# Fitting an antibody to the loops of a DUF3039 protein

A surface built mostly from loops is an awkward thing to grip. This site, on a DUF3039 domain-containing protein from Actinomycetes, mixes charged side chains and exposed backbone with small hydrophobic patches. Water already serves the polar groups well, so a binder that covers them has to replace the hydrogen bonds it takes away.

The target sequence is: MEHELRAEYADGSSPDDIDPAVKTWHVVREGDGLTGMCGHELDPGAAVRSVDLWGTGKVPICHSCGALYLRESP

The starting binder is an antibody Fv with these heavy and light variable domains: VH: EVQLVQSGAEVKKPGESLKISCKGSGYTFIAYWLGWVRQMPGKGLEWMGIIYPYRGKTRYSPSFQGQVTISADKSITTAYLQWSSLKASDTAMYYCARVFSNYALNYWGQGTLVTVSS VL: DIVMTQTPLSSPVTLGQPASISCRSSQSLLDKIEVNHLSWLQQRPGQPPRLLIYDATLRASGVPDRFSGSGAGTDFTLKISRVEAEDVGVYYCMQTLQLPGTFGGGTKVEIK

A model of the two together, with the target as the first chain:
């Protein structure tokens, strides 16, 4: 099962803005696209990042997604 | 299975119009941007542009702006590349590809060969 | 536009030996969270391109571990630890930090 990070944007930002403000990164199963593992609904076409950034401290992460992701990870 | 299936090869004459397609399946179509890439015979890859299918918003390479139109119909999970008036120099293989992490292209269509000759 | 320069143009290798492909960008590909936006693509003869490496070092799904990416900023390397017959093809680097995305000129890997 492949995973990716997808952006939840701050109020007033959208995926097609230049440099939109990201509030939180959620873990999503690849291909699901619109819903974080925690159940949060994401903007269509939200930015994607490698799941390897989760746990690095470099980005704000959804902790509920993180817990669920660890249960699915080898 | 993520799949991008492109329309079949085309043989056209200069001045004719053409619209080729790329149908996505096995994933949520509007969750991802799609890109188009040209490969002229015996040459490298050229980035043409991308589309945000949810709103139809496009970004083109300066080399292709005004030369082609990229579009999508999200109700049938299909993206398009079209020319209003083909030139012989448009002879190439055209690929669609799904955008992934920071515009990396992780799934590619099989390609559509377009041949333009008198 | 960010210019991508690949070397060598052609890399004939003996089966089972390593191959190394270099890619240089005209400006840093590092973003504000220190991720390098560099991809490596493989195109086997008669086939569409295939993603091998993204974010400079991460293997795409299904890519054998004999492929590895390294480098940062402006200098990047793709290595094949032991070249197999199926690795014949053209390899491209691609920057995705800025639109339009841009590709290197390609490196042909062939068996000698």
């Amino acid at each position: 099962m492949e995973h990716e990070l997808r952006a939840e944007y701050a109020d007033g930002s959208s995926p097609d803005d230049i440099d939109p403000a990201v509030k939180t990164w959620h873990v999503v199963r690849e291909g699901d696209g619109l819903t974080g593992m925690c159940g949060h609904e994401l903007d269509p076409g939200a930015a994607v990042r490698s799941v390897d950034l989760w746990g690095t401290g470099k980005v704000p992460i959804c902790h509920s997604c993180g817990a669920l992701y660890l249960r699915e990870s080898p | 299975e993520v799949q991008l299936v492109q329309s079949g090869a085309e043989v056209k004459k200069p001045g004719e119009s053409l619209k080729i397609s790329c149908k996505g399946s096995g994933y949520t179509f509007i969750a991802y941007w799609l890109g188009w890439v040209r490969q002229m015979p015996g040459k490298g890859l050229e980035w043409m542009g991308i589309i945000y299918p949810y709103r139809g918003k496009t970004r083109y390479s300066p080399s292709f702006q005004g030369q082609v139109t990229i579009s999508a119909d999200k109700s049938i999970t299909t993206a398009y590349l079209q020319w209003s008036s083909l030139k012989a120099s448009d002879t190439a293989m055209y690929y669609c590809a799904r955008v992934f992490s920071n515009y990396a292209l992780n799934y590619w269509g099989q390609g559509t060969l377009v041949t333009v000759s008198s | 536009d960010i210019v991508m320069t690949q070397t060598p143009l052609s890399s004939p290798v003996t089966l089972g030996q390593p191959a190394s492909i270099s890619c240089r960008s005209s400006q840093s590909l590092l973003d504000k969270i220190e991720v390098n936006h560099l991809s490596w693509l493989q195109q086997r003869p008669g086939q569409p391109p295939r993603l091998l490496i993204y974010d400079a070092t991460l293997r795409a799904s299904g890519v054998p571990d004999r492929f590895s990416g390294s480098g940062a900023g402006t200098d990047f390397t793709l290595k094949i630890s032991r070249v197999e017959a199926e690795d014949v093809g053209v390899y491209y680097c691609m920057q995705t930090l800025q639109l339009p995305g841009t590709f290197g000129g390609g490196t042909k890997v062939e068996i000698k």

All structures here are computed, and each reported effect comes from a model's assessment of the interface rather than from a measurement.

Numbering runs sequentially along each chain and follows no antibody scheme. Binder residues are labelled heavy or light, and all others belong to the target. Each trial mutates the incumbent, the best design so far, and is compared with it.

## 1. Heavy Y52N + heavy R98L

Heavy Tyr52, in CDR-H2, rests against the target's Pro15, Asp16, Pro44 and Gly45 and hydrogen bonds to the Pro44 backbone. Heavy Arg98, in CDR-H3, forms a salt bridge with Glu30. Compared with the start, the two mutations produce tighter predicted binding, and both are carried forward.

Heavy Asn52 hydrogen bonds to Asp16, while heavy Leu98 has no lasting contact with the target. A compact amide may suit the aspartate better than a bulky ring does, but this trial cannot divide the credit.

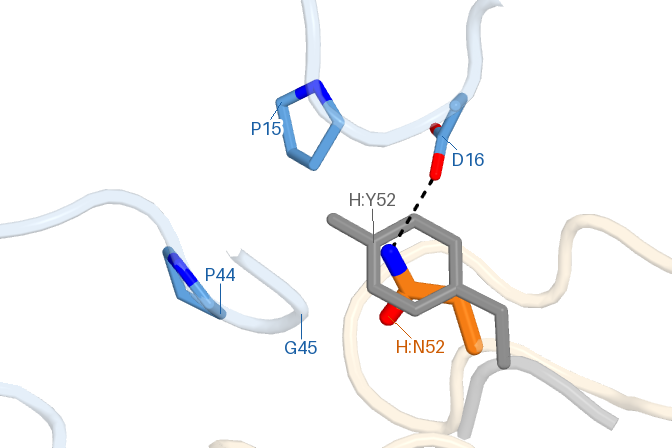
Heavy Y52N beside Pro15, Asp16, Pro44 and Gly45, with the old side chain in gray, the new one in orange and target residues in blue. Throughout, dashed lines are the polar contacts of just the one model drawn; only those that persist from model to model count as bonds in the text.

## 2. Heavy K57T

Heavy Lys57, also in CDR-H2, lies against Asp16 without forming a salt bridge. Computationally, the threonine variant binds more favorably than the incumbent and takes its place.

Heavy Thr57 keeps the contact and adds a hydrogen bond to Asp16, although heavy Thr28 lets go of Gly31 and Leu34. A short, well-placed hydroxyl probably offers this carboxylate more than a charge on a long, flexible arm.

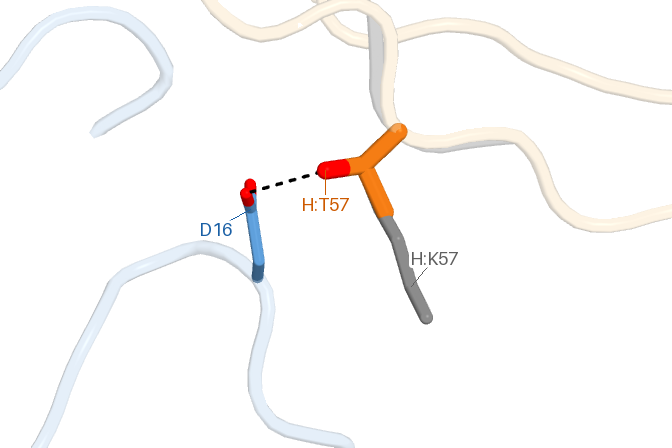
Heavy K57T next to the target's Asp16.

## 3. Heavy T57K + heavy Y103F

Heavy Thr57 hydrogen bonds to Asp16. In CDR-H3, heavy Tyr103 bonds to the Arg49 backbone and touches Ser50. For this binder, the pair is predicted to hinder binding, so the incumbent stays.

Heavy Lys57 still touches Asp16 and heavy Phe103 meets Val48 and Arg49, but neither keeps its predecessor's hydrogen bond. Undoing trial 2 could explain the decline by itself, which leaves the phenylalanine's effect uncertain.

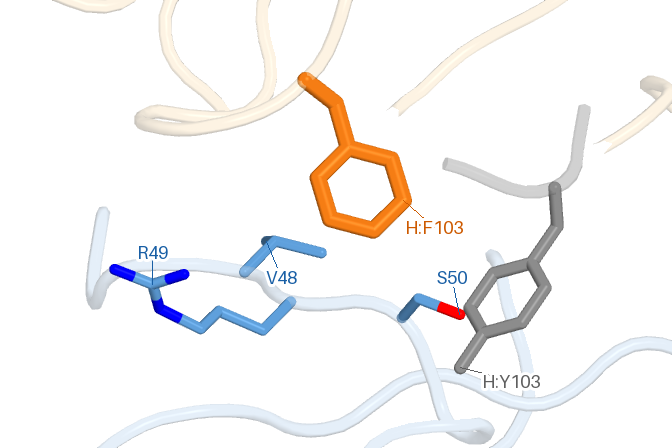
Heavy Y103F near the target's Val48, Arg49 and Ser50, with the old binder overlaid on the new pose.

## 4. Heavy R55S

Heavy Arg55, in CDR-H2, makes a salt bridge with Asp16 and a hydrogen bond to the Pro44 backbone. The serine variant's modelled interaction keeps about the strength of the incumbent's, and arginine is retained.

Heavy Ser55 trades those contacts for a hydrogen bond to Asp16. Apparently a neutral donor can stand in for the positive charge here.

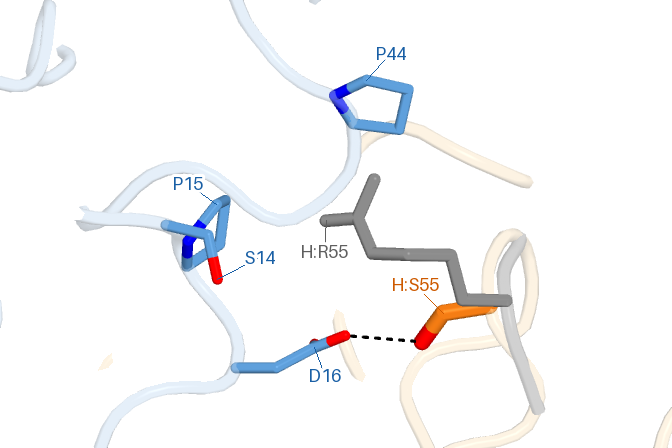
Heavy R55S with the target's Ser14, Pro15, Asp16 and Pro44.

## 5. Heavy A31W + heavy N102E

Heavy Ala31, in CDR-H1, touches Leu34 and uses its backbone to hydrogen bond with Arg6 and Gly45. Heavy Asn102, in CDR-H3, only grazes Val48 and Arg49. In the computational screen, the pair is predicted to weaken binding greatly and is dropped.

Heavy Trp31 spreads over Gly31, Gly33 and Leu34 but loses the bond to Gly45. Heavy Glu102 gains a salt bridge with Arg49 and a backbone bond with Val48. The contacts alone hardly explain so large a loss. Tryptophan may crowd a close backbone fit, though either mutation could be responsible.

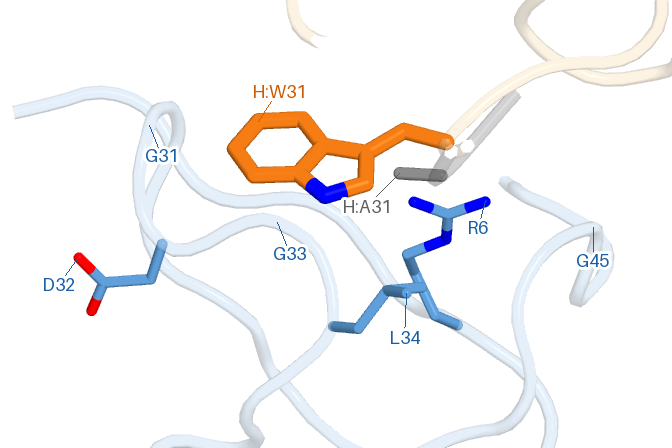
Heavy A31W among the target's Arg6, Gly31, Gly33, Leu34 and Gly45.

## 6. Heavy N52Y + light I33W

Heavy Asn52 hydrogen bonds to Asp16 and the Pro44 backbone, while light Ile33, in CDR-L1, leans on Arg49 and Val59. Predicted binding strength for the variant is far lower than for the incumbent, which stays.

Heavy Tyr52 bonds to Asp43 and the Gly45 backbone instead, and heavy Ala31 and heavy Trp33 each lose a contact with Gly45. Light Trp33 extends to Val22 and Trp25. Given trial 1, the tyrosine is a plausible cause, but this trial does not separate the mutations.

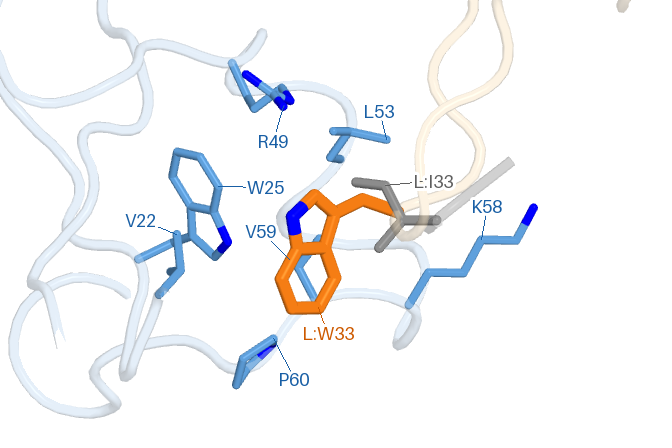
Light I33W and nearby target residues, including Val22, Trp25, Arg49 and Val59.

## 7. Heavy R55N + light D55G

Heavy Arg55 engages Asp16 and the Pro44 backbone, whereas light Asp55, in CDR-L2, just brushes Ser50. Relative to the incumbent, these mutations produce much looser computed binding, and neither is kept.

Heavy Asn55 hydrogen bonds to Asp16, light Gly55 makes no stable contact, and heavy Asn52 loses its bond to Pro44. Since serine is tolerated at heavy position 55, losing that charge is an unlikely explanation. Asparagine might disturb its neighbors, or glycine might loosen the light chain loop.

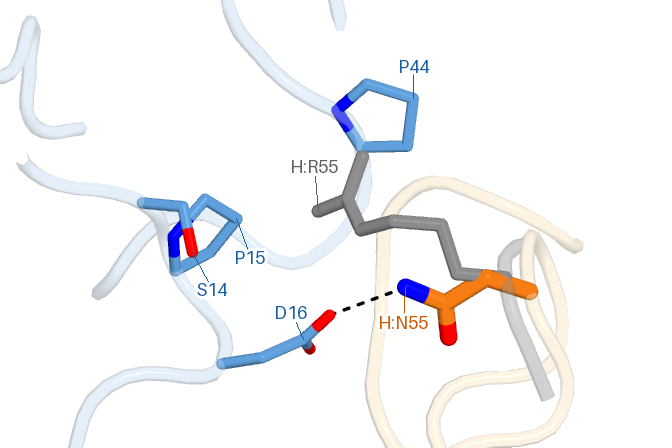
Heavy R55N with the target's Ser14, Pro15, Asp16 and Pro44.

## 8. Heavy W33H

Heavy Trp33, in CDR-H1, contacts both Asp16 and Gly45 and hydrogen bonds to the Gly45 backbone. Computationally, the histidine variant binds far less favorably than the incumbent and is set aside.

Heavy His33 still touches Gly45 but loses the hydrogen bond and the Asp16 contact. Heavy Asn52 also releases the Pro44 backbone. The smaller ring seems unable to span the two target loops as the indole does.

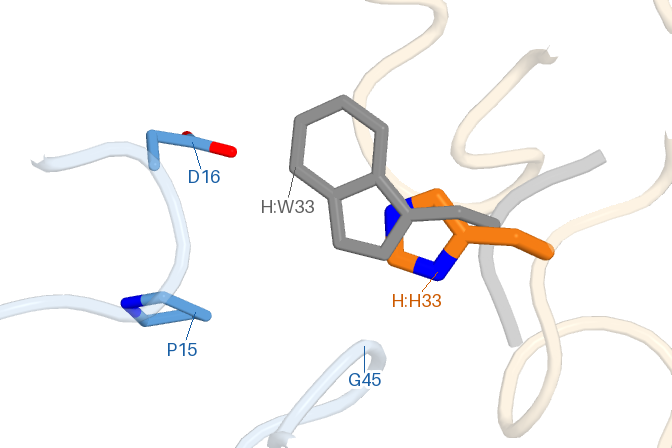
Heavy W33H beside the target's Pro15, Asp16 and Gly45.

## 9. Light K32D

Light Lys32, in CDR-L1, forms a salt bridge with Asp19. For this binder, reversing the charge is predicted to be roughly binding-neutral, and the incumbent stays.

Light Asp32 finds no steady partner, and light Ile33 slips off Val59. The salt bridge evidently adds little, perhaps because water competes well for both charges.

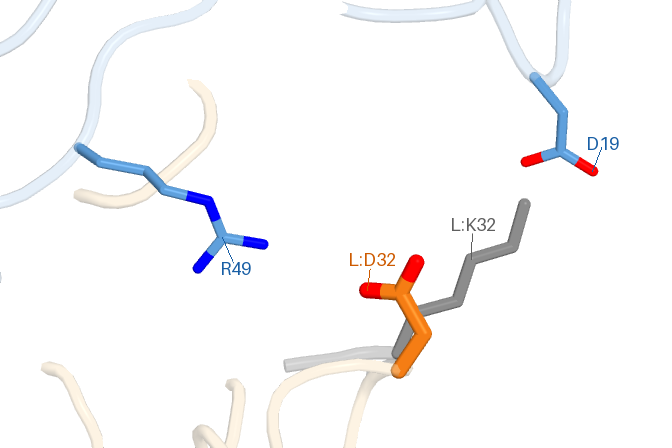
Light K32D with the target's Asp19 and Arg49.

## 10. Light V35T

Light Val35, further along CDR-L1, sits against Leu53 in a target helix. The threonine variant's predicted interaction is about as strong as the incumbent's, so valine remains.

Light Thr35 hydrogen bonds to Arg49 instead, and light Glu34 picks up a salt bridge with Lys58. These polar gains may simply offset the lost hydrophobic contact.

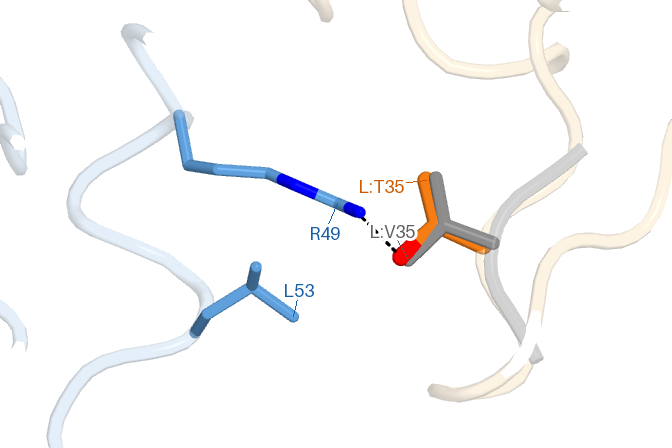
Light V35T near the target's Arg49 and Leu53.

## 11. Heavy W33K

Lysine replaces the heavy Trp33 indole that lies across Asp16 and Gly45. The screen predicts that this weakens binding sharply, and tryptophan stays.

Heavy Lys33 hydrogen bonds to the Pro15 backbone but forms no salt bridge with Asp16 and leaves Gly45 altogether. Taken with the histidine result, this suggests that the position needs a broad ring carrying a well-aimed donor.

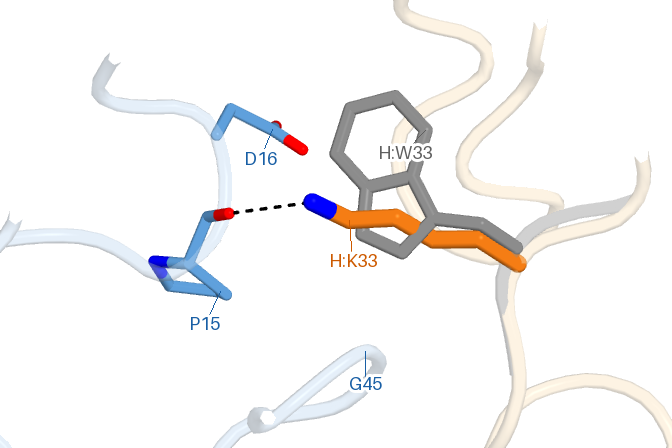
Heavy W33K beside the target's Pro15, Asp16 and Gly45.

## 12. Heavy Y54H + heavy Y103A

Heavy Tyr54, in CDR-H2, rests on Pro44, and heavy Tyr103 meets Ser50 and the Arg49 backbone. Modelled binding strength seems lower than for the incumbent, and the pair is discarded.

Heavy His54 still reaches Pro44, while heavy Ala103 has no persistent target contact. Histidine may cover the proline less well, or alanine may leave CDR-H3 short of supporting bulk.

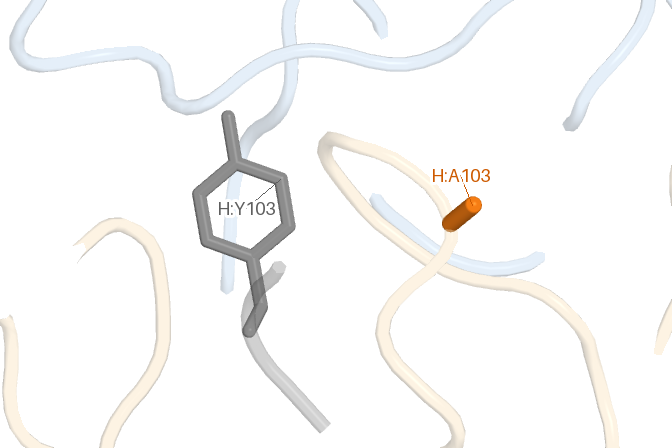
Heavy Y103A, with the old binder overlaid on the new pose and no target residue near enough to draw.

## 13. Light I33W

Light Ile33, which touches Arg49 and Val59, now changes on its own. Compared with the incumbent, tryptophan produces about equivalent predicted binding and is not adopted.

Light Trp33 settles against Trp25, Val59 and Pro60, so there appears to be room for a large ring but no reward. This points to heavy N52Y as the main liability in trial 6.

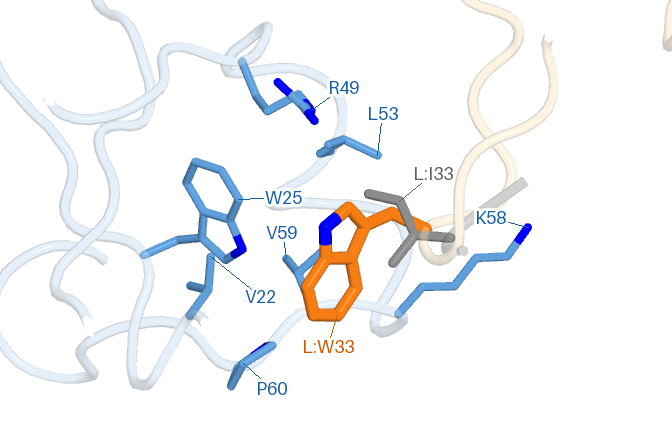
Light I33W and nearby target residues, including Trp25, Arg49, Val59 and Pro60.

## 14. Heavy Y103I

Heavy Tyr103 contacts Ser50 and hydrogen bonds to the Arg49 backbone. Computationally, the isoleucine variant binds comparably to the incumbent, which remains in place.

Heavy Ile103 has no consistent hold on the target, though light His37 gains a hydrogen bond to Arg49 and light Glu34 pairs with Lys58. The tyrosine's contacts look dispensable, so the loss in trial 12 more likely reflects alanine's small size, heavy Y54H or both.

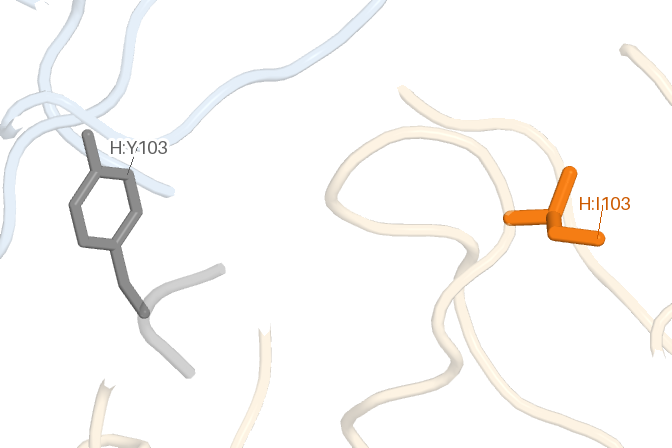
Heavy Y103I, with the old binder overlaid on the new pose and no target residue close enough to show.

## 15. Heavy F100Y

Heavy Phe100, in CDR-H3, makes only glancing contact with Val48. Adding a hydroxyl is predicted to help binding, and this variant becomes the incumbent.

Heavy Tyr100 sits more fully against Val48. Its neighbor, heavy Ser101, now touches Val48 and Arg49 and hydrogen bonds to the Ser50 backbone, while light Lys32 loses its salt bridge. The new hydroxyl shows no hydrogen bond to the target, so the benefit may come from a better-seated loop.

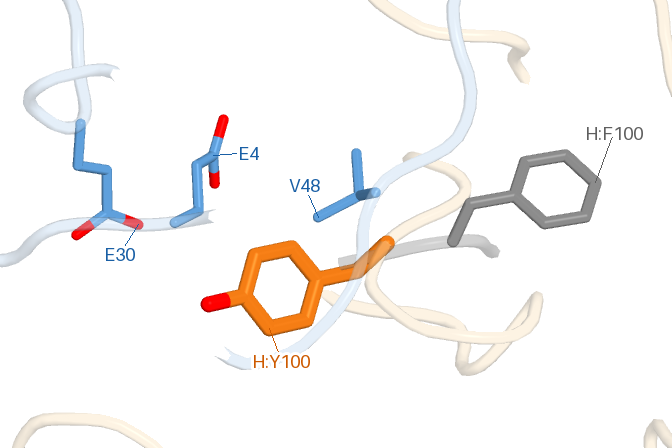
Heavy F100Y with the target's Glu4, Glu30 and Val48.

## 16. Heavy N52L

Heavy Asn52 lies against Asp16 and hydrogen bonds to both that residue and the Pro44 backbone. The leucine variant's modelled interaction loses a great deal of strength against the incumbent, so asparagine stays.

Heavy Leu52 touches Pro44 and Gly45 without hydrogen bonding, and heavy Ile30 loses its hold on those same residues. Leucine is close to asparagine in size, which suggests that compactness is not enough. Like tyrosine, it fails to give Asp16 a hydrogen bond.

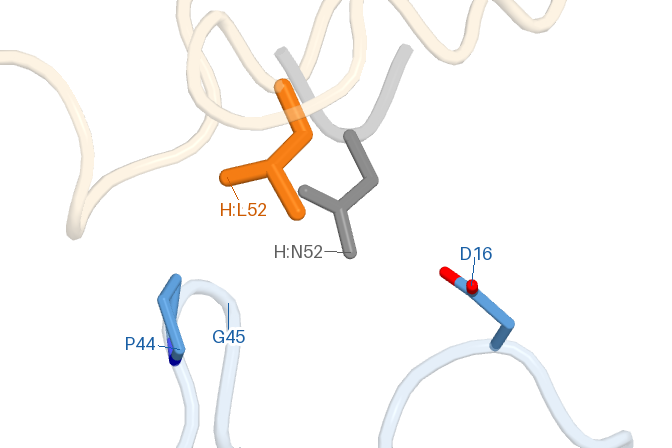
Heavy N52L beside the target's Asp16, Pro44 and Gly45.

## The best design

The variant from trial 15 ranks highest, carrying heavy Y52N + heavy K57T + heavy R98L + heavy F100Y. Its predicted binding is far better than that of the start, and its interface is modelled with confidence.

Its sequence is: VH: EVQLVQSGAEVKKPGESLKISCKGSGYTFIAYWLGWVRQMPGKGLEWMGIINPYRGTTRYSPSFQGQVTISADKSITTAYLQWSSLKASDTAMYYCALVYSNYALNYWGQGTLVTVSS VL: DIVMTQTPLSSPVTLGQPASISCRSSQSLLDKIEVNHLSWLQQRPGQPPRLLIYDATLRASGVPDRFSGSGAGTDFTLKISRVEAEDVGVYYCMQTLQLPGTFGGGTKVEIK

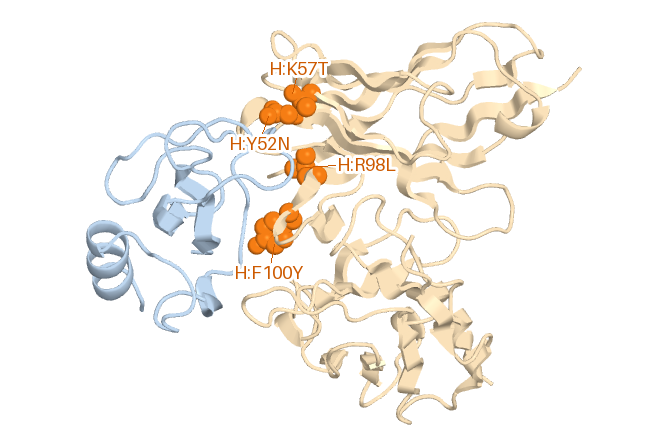
The whole final complex, with the target in pale blue, the binder in pale orange and side chains that differ from the start as orange spheres.

## What this target wants

The predictions favor a heavy chain that holds Asp16 and the Pro44–Gly45 backbone together. That calls for tryptophan at heavy 33 to span the loops, with short hydrogen bond donors nearby: asparagine at heavy 52 and threonine at heavy 57. Heavy 55 accepts arginine or serine, so placing a donor seems to matter more than matching the charge. At the Val48–Ser50 stretch, tyrosine is preferred to phenylalanine at heavy 100.

Light 32, 33 and 35 tolerate the substitutions tried, as heavy 103 tolerates isoleucine, but none of these improves predicted binding.

The predictions argue against histidine or lysine at heavy 33, leucine or tyrosine at heavy 52, and lysine at heavy 57. They also disfavor heavy A31W + heavy N102E, heavy R55N + light D55G, and heavy Y54H + heavy Y103A, although the blame within each pair is unresolved. Extra salt bridges and larger side chains are no reliable route to tighter predicted binding, so protect the fit around Asp16 and Gly45 first.